Engineer: The target is the DNA mimic protein DMP19 C-terminal domain-containing protein from Nocardioides marmoriginsengisoli.

Target sequence: MPGRPVPGARRRLRGTRQPRLTPEMSEDDRVDPFLLPAPASATGSFRYVFEHLATTIAAEPSSYDALSPDQHIVLALGTLRRDVSADGFGGYLGNVGRDRALDAQAAASLIGHAWQVLISAAVDRDPSDDFRDLDSVFADLEDDQSVDAVLDEYVWATRDAFFG

Starting minibinder: SSSKELIAILKVFKLILGKVDDPEELDKIYEKAKESIKPVAPDINDEDYDEVIKKMLEELSEDDFEKVYKYFEEQIKKAKKNQ

Here is the predicted structure of the unmutated complex.
Amino acid sequence: MPGRPVPGARRRLRGTRQPRLTPEMSEDDRVDPFLLPAPASATGSFRYVFEHLATTIAAEPSSYDALSPDQHIVLALGTLRRDVSADGFGGYLGNVGRDRALDAQAAASLIGHAWQVLISAAVDRDPSDDFRDLDSVFADLEDDQSVDAVLDEYVWATRDAFFG
Amino acid sequence: SSSKELIAILKVFKLILGKVDDPEELDKIYEKAKESIKPVAPDINDEDYDEVIKKMLEELSEDDFEKVYKYFEEQIKKAKKNQ
Repeated sequence: MPGRPVPGARRRLRGTRQPRLTPEMSEDDRVDPFLLPAPASATGSFRYVFEHLATTIAAEPSSYDALSPDQHIVLALGTLRRDVSADGFGGYLGNVGRDRALDAQAAASLIGHAWQVLISAAVDRDPSDDFRDLDSVFADLEDDQSVDAVLDEYVWATRDAFFG
Repeated sequence: SSSKELIAILKVFKLILGKVDDPEELDKIYEKAKESIKPVAPDINDEDYDEVIKKMLEELSEDDFEKVYKYFEEQIKKAKKNQ
């Protein structure tokens, strides 16, 4: 009876269970815990990947060094955007430290040189200083809707690094 | 956009410049500003960069940065037209 769709597992919509609905193939659970079911389109794919990576690293911080270069880029830029929006550069730098901020600075070439200049200025500043002037510049850059589109396109163009 | 990136870069360097008194550090800041602007305004000759960077960072108020961006656009058009 091929005419009636079988209700059951939906198209890879769930998180921690076996992706791709291949239950007898448990090797997927051991290969790469960072890969996700592919979304239907590029729109929103950056946030989708970032939230998974951030949750995974929060649960097991030692996994940070196991991330691929593309996964590091998504985590670095997503963490920057989340933390500066919430707590300013002072909070962000206190949370991630200098080395991870420099990783975000390098990754920011994807969204524009102005972001790299801004992050470099924040990293170079005395941690005890007020960051509100740099936070204002960050807010101006974040109002540019094209940043989300650029990051979604990056994730989609390199989707083999994120989806499995 | 390019204009918002240029303005953001100029704001950052103006903020840095306001904290420095050492002439040797000032020279480094001007060179950094020039190199930071080239990726967003690559068609302008190096000689034009020196004059405009000095004007932006020393003489123009933040409210005048839109005027500087329009000046850059005009220089880009002139450079392409002369090629």

Analyst: All structures and binding effects here are computed predictions, not measurements.

Engineer: What does A8I+I16R do to the binder?

Analyst: It ranks about the same, so the starting design stays. Both positions lie on binder helix 1. I8 keeps alanine's contact with target L141 and also reaches V137. Where I16 only grazed target A121, R16 rests against it and forms a salt bridge with D124. These added contacts bring no clear predicted gain.

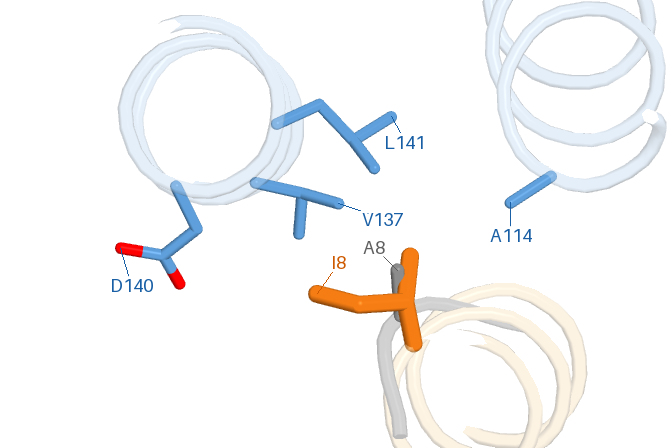
Binder mutation A8I near target A114, V137, D140 and L141, with the old side chain gray, the new one orange and target residues blue. Here and below, any dashes link polar atoms that lie close in one sampled model; the text follows the consensus of the predictions, so the two can differ.

Engineer: And D27N+K54E+E73D?

Analyst: That ranks worse and is dropped. These positions, on binder helices 2, 3 and 4, have no lasting contact with the target before or after, so the contacts don't explain it.

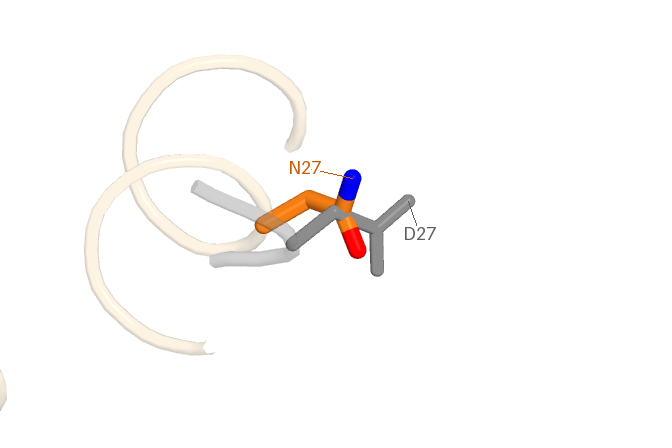
Binder mutation D27N, with no target residue close enough to draw.

Engineer: How does S1E+K11A fare?

Analyst: Far worse, with no reliable placement on the target. In the starting design, the backbone of binder S1 hydrogen-bonds to target D144, and K11 forms a salt bridge with D140. Removing that positive charge and adding a negative one probably suits this acidic patch poorly.

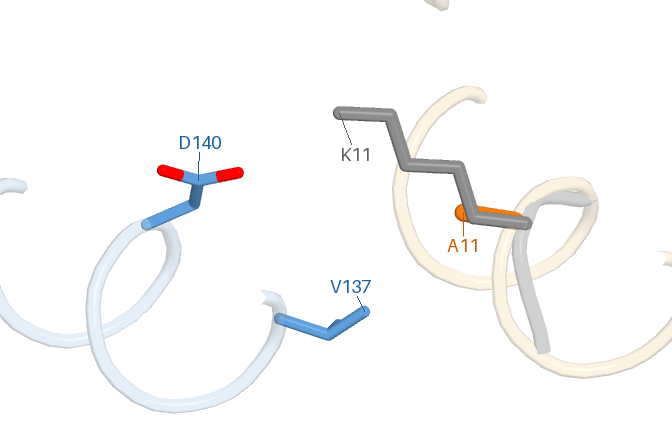
Binder mutation K11A beside target V137 and D140.

Engineer: What about K19E+S36R?

Analyst: The variant ranks far worse, and its position is uncertain. Binder K19 sits near the like-charged target R125, so glutamate looks attractive, but the acidic D129 is also nearby. On helix 2, the backbone of S36 hydrogen-bonds to target H113, where arginine might be too bulky. Either mutation could be responsible.

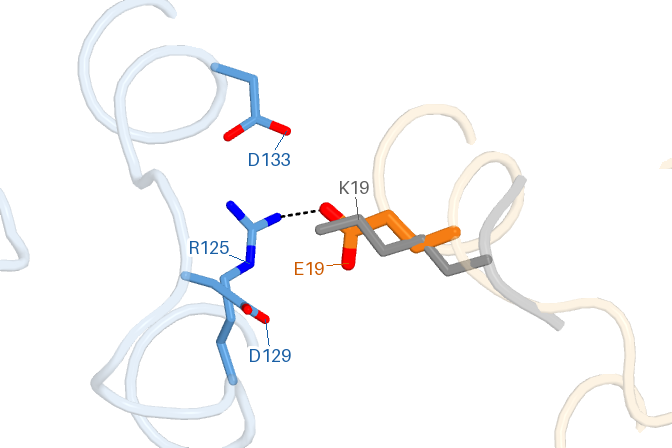
Binder mutation K19E near target R125, D129 and D133.

Engineer: Take E5A+F13L+K32Q.

Analyst: It ranks far worse, without a dependable bound arrangement. Alanine cannot make binder E5's hydrogen bond to the backbone of target H113. Leucine shrinks F13, which lies against target V117, while K32 only brushes target D124. Their separate effects are unknown.

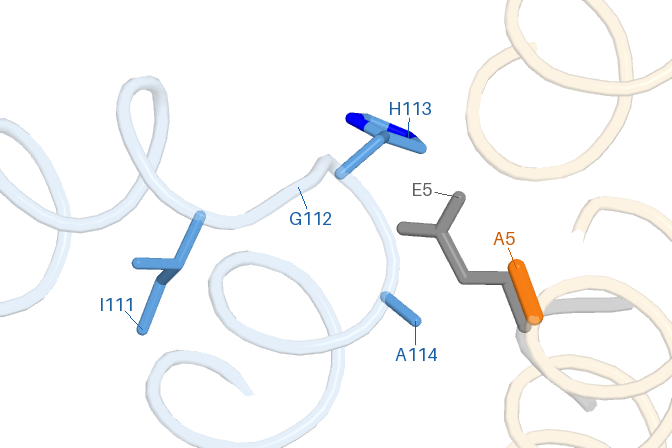
Binder mutation E5A beside target I111, G112, H113 and A114.

Engineer: Where does E5I+A8V+L15M land?

Analyst: Far worse too, with no convincing complex. Binder E5 loses its hydrogen-bonding group, and the residues facing target L141 and D133 change shape. The larger isoleucine was tolerated at position 8 alongside I16R, so valine's size alone is an unlikely cause.

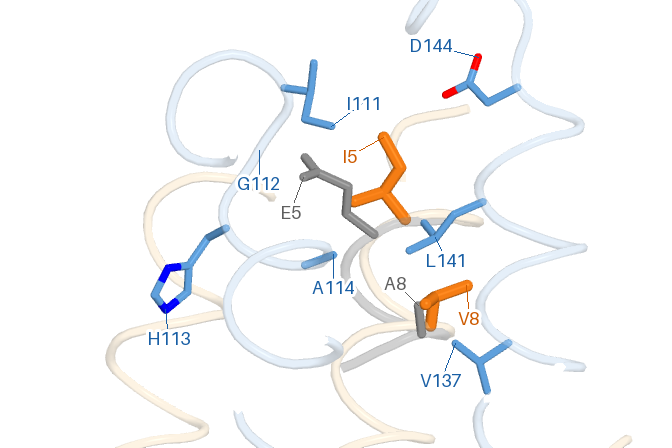
Binder mutations E5I+A8V, with target residues including H113, A114 and L141.

Engineer: What happens with F13S+K19I?

Analyst: The ranking is far worse and the docking unresolved. Isoleucine removes the like-charge pairing of binder K19 with target R125, but puts a hydrophobic group among charges. Serine gives up the ring that covered target V117, which might also loosen the binder's own core.

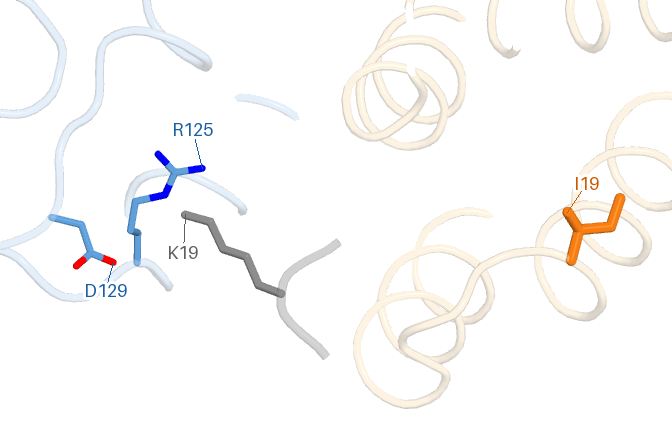
Binder mutation K19I near target R125 and D129, with the variant laid onto the earlier design's pose.

Engineer: And I9F+V12K?

Analyst: This pair ranks far worse, finding no clear placement. Binder I9 touches target A114 and V117, and V12 sits on V117 and L118. A large ring may crowd that hydrophobic patch, and burying a lysine there would probably be costly.

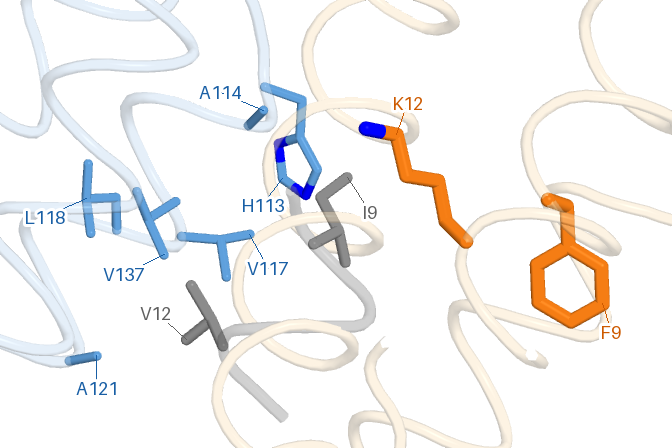
Binder mutations I9F+V12K near target A114, V117 and L118, overlaid on the earlier design's pose.

Engineer: How about K4E+E5D+E35D?

Analyst: It ranks far worse, and the modelled complex is unreliable. Binder K4 only skims target L141, and E35 has no regular partner. Aspartate keeps E5's charge but may be too short to reach the backbone of target H113, though nothing isolates that effect.

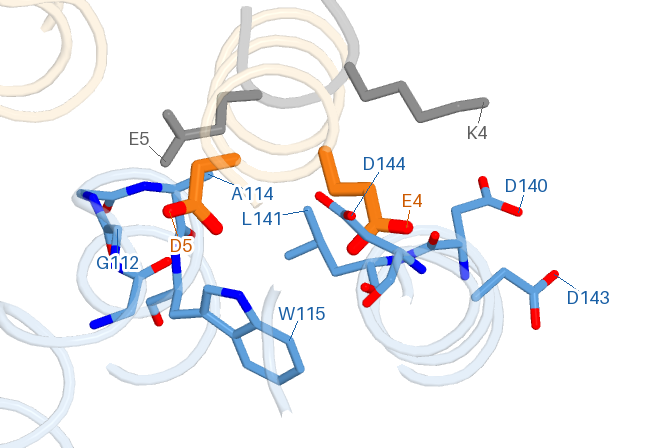
Binder mutations K4E+E5D near target H113, A114, L141 and D144, overlaid on the earlier design's pose.

Engineer: What comes of E5N+V12Y?

Analyst: Another far worse ranking, with no settled position. Asparagine shortens the binder side chain that hydrogen-bonds to target H113. Tyrosine is much larger than V12 and may not fit against target V117 and L118.

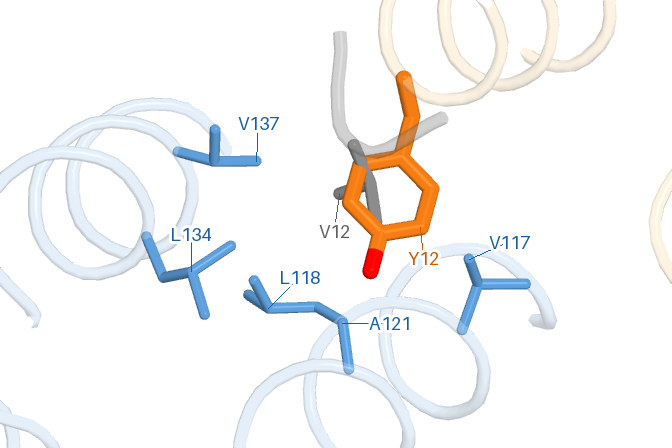
Binder mutation V12Y near target V117, L118 and A121, overlaid on the earlier design's pose.

Engineer: Consider A8I+K11P+L15Y.

Analyst: That ranks far worse and cannot be placed with confidence. Proline removes the salt bridge to target D140 and probably distorts binder helix 1, while tyrosine adds bulk where L15 meets target D133. A8I was tolerated earlier, making it the least likely cause.

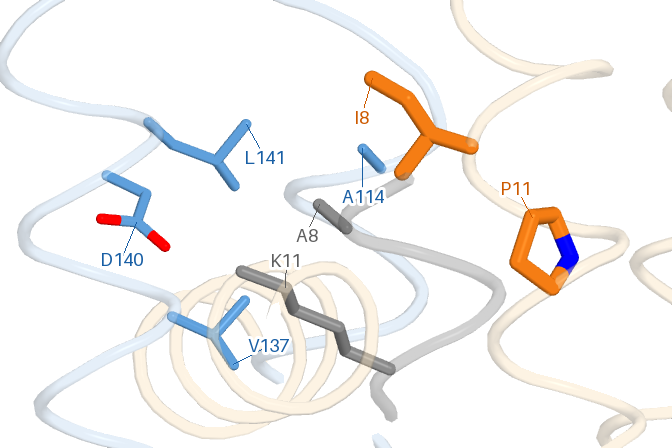
Binder mutations A8I+K11P near target V137, D140 and L141, overlaid on the earlier design's pose.

Engineer: What of E5M+K32H+S36I?

Analyst: Far worse, with its location in doubt. Binder E5 and S36, which both hydrogen-bond to target H113, become hydrophobic. S36 bonds through its backbone, so isoleucine need not break that link, though it could crowd it. K32 had only a marginal contact to lose.

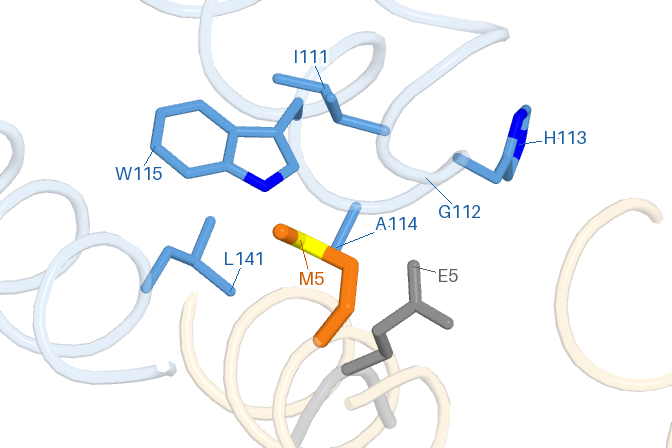
Binder mutation E5M near target G112, H113 and A114, overlaid on the earlier design's pose.

Engineer: And V12I+F13S+L15N?

Analyst: It ranks far worse, with no trustworthy interface, so the starting design remains the best design so far. Binder V12 grows slightly against target V117 and L118, while F13 and L15 turn smaller and polar opposite V117 and D133. Helix 1 may lose too much hydrophobic surface.

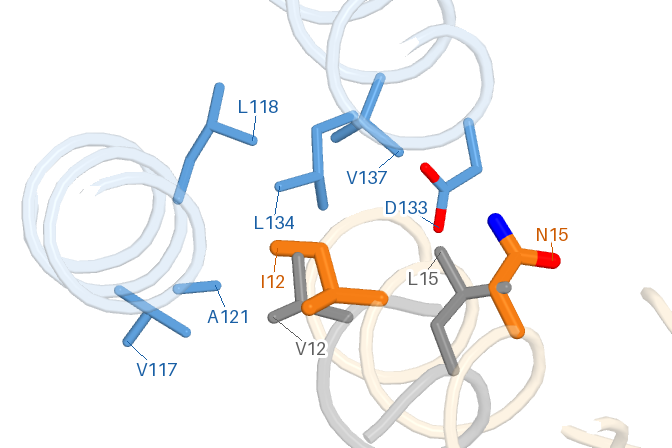
Binder mutations V12I+L15N near target V117, L118, D133 and V137.

Engineer: How does I16K+K19R+P39V compare?

Analyst: It ranks better, and all three mutations carry forward. Binder K16 lies against target A121, which isoleucine hardly reached. R19 remains near the like-charged target R125, but now rests on it and forms a salt bridge with D129. V39 keeps proline's contact with target H113.

Elsewhere, binder K4 gains contact with target D144, S36 trades its backbone hydrogen bond to H113 for a side-chain one, and I9 leaves V117. Arginine's longer reach plausibly helps, but the credit belongs to the set.

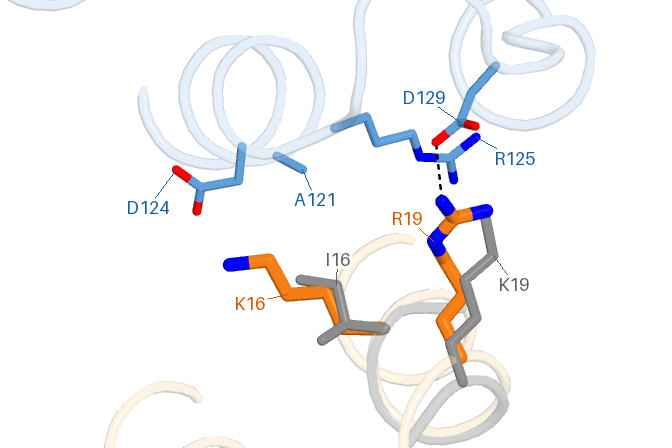
Binder mutations I16K+K19R near target A121, D124, R125 and D129.

Engineer: From there, what does E5N+I9T+V12T do?

Analyst: It ranks level with the best design so far and is not kept. Binder N5 still touches target A114 but loses the hydrogen bonds to the H113 and A114 backbone. T9 only grazes A114, and T12 keeps V117 but loses L118. Binder K4 shifts from target D144 to a salt bridge with D143, perhaps compensating.

So E5's hydrogen bonds are dispensable here. Threonine's resemblance to valine may explain why it is tolerated at position 12.

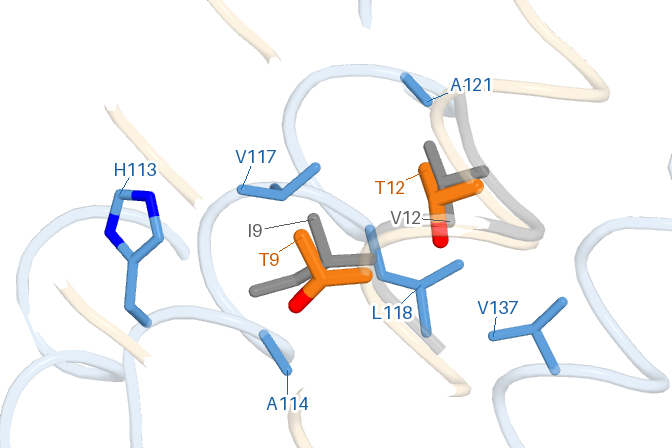
Binder mutations I9T+V12T near target A114, V117 and L118.

Engineer: What about K4E+S36D?

Analyst: This ranks better and becomes the best design so far. Binder D36 keeps the hydrogen bond to target H113 and adds close contact with H113 and V117. A short carboxylate is a plausible partner for histidine. E4 touches target D144 as lysine did, an acid-acid pairing with no obvious benefit. Binder I9 regains V117 while F13 loses it. Neither mutation is tested alone.

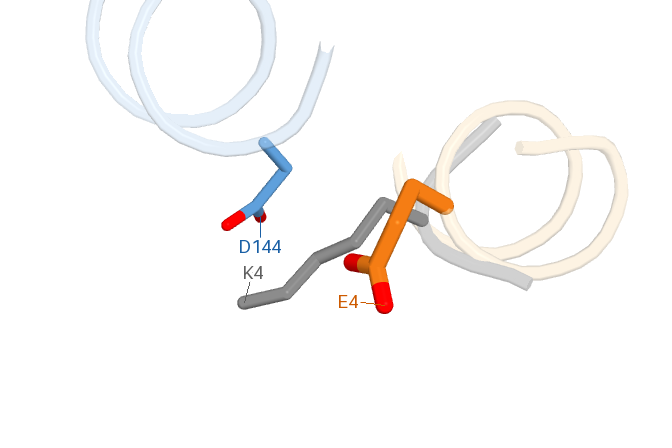
Binder mutation K4E beside target D144.

Engineer: And E4K+L60F+E66K?

Analyst: The ranking is worse, so these are left out. Binder K4 only brushes target D140, L141, D143 and D144, whereas E4 sat against D144. Positions 60, in a loop, and 66, on helix 4, make no lasting target contact either way. They could act indirectly, so this doesn't establish that position 4 prefers glutamate.

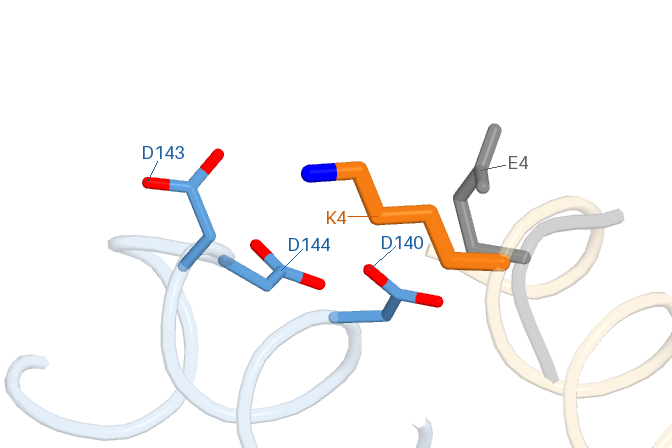
Binder mutation E4K near target D140, D143 and D144.

Engineer: Which design is best overall?

Analyst: The one carrying K4E+I16K+K19R+S36D+P39V. It ranks far better than the start, with a confidently predicted interface.

Final sequence: SSSEELIAILKVFKLKLGRVDDPEELDKIYEKAKEDIKVVAPDINDEDYDEVIKKMLEELSEDDFEKVYKYFEEQIKKAKKNQ

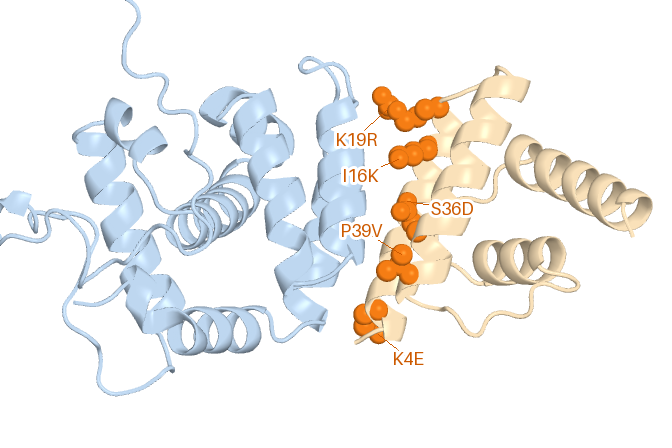
The final complex, with the target pale blue, the binder pale orange and side chains that differ from the start as orange spheres.

Engineer: What does this target want from a binder?

Analyst: The predictions favor an intact helix 1 with compact side chains, binder A8, I9 and V12, over target A114, V117, L118 and L141, and with L15 against D133. Long basic residues flank them: binder K11 pairs with target D140, R19 pairs with D129, and K16 lies on A121. Around target H113, they favor binder D36 as a short hydrogen-bond partner, with V39 and V40 alongside. Binder E5 bonds to the target backbone there, though asparagine can be tolerated.

The lower-ranked variants suggest avoiding proline at binder position 11, lysine or tyrosine at 12, serine at 13, glutamate or isoleucine at 19, and bulky residues at 9 or 36. These mutations all came in combinations, so each caution is an inference.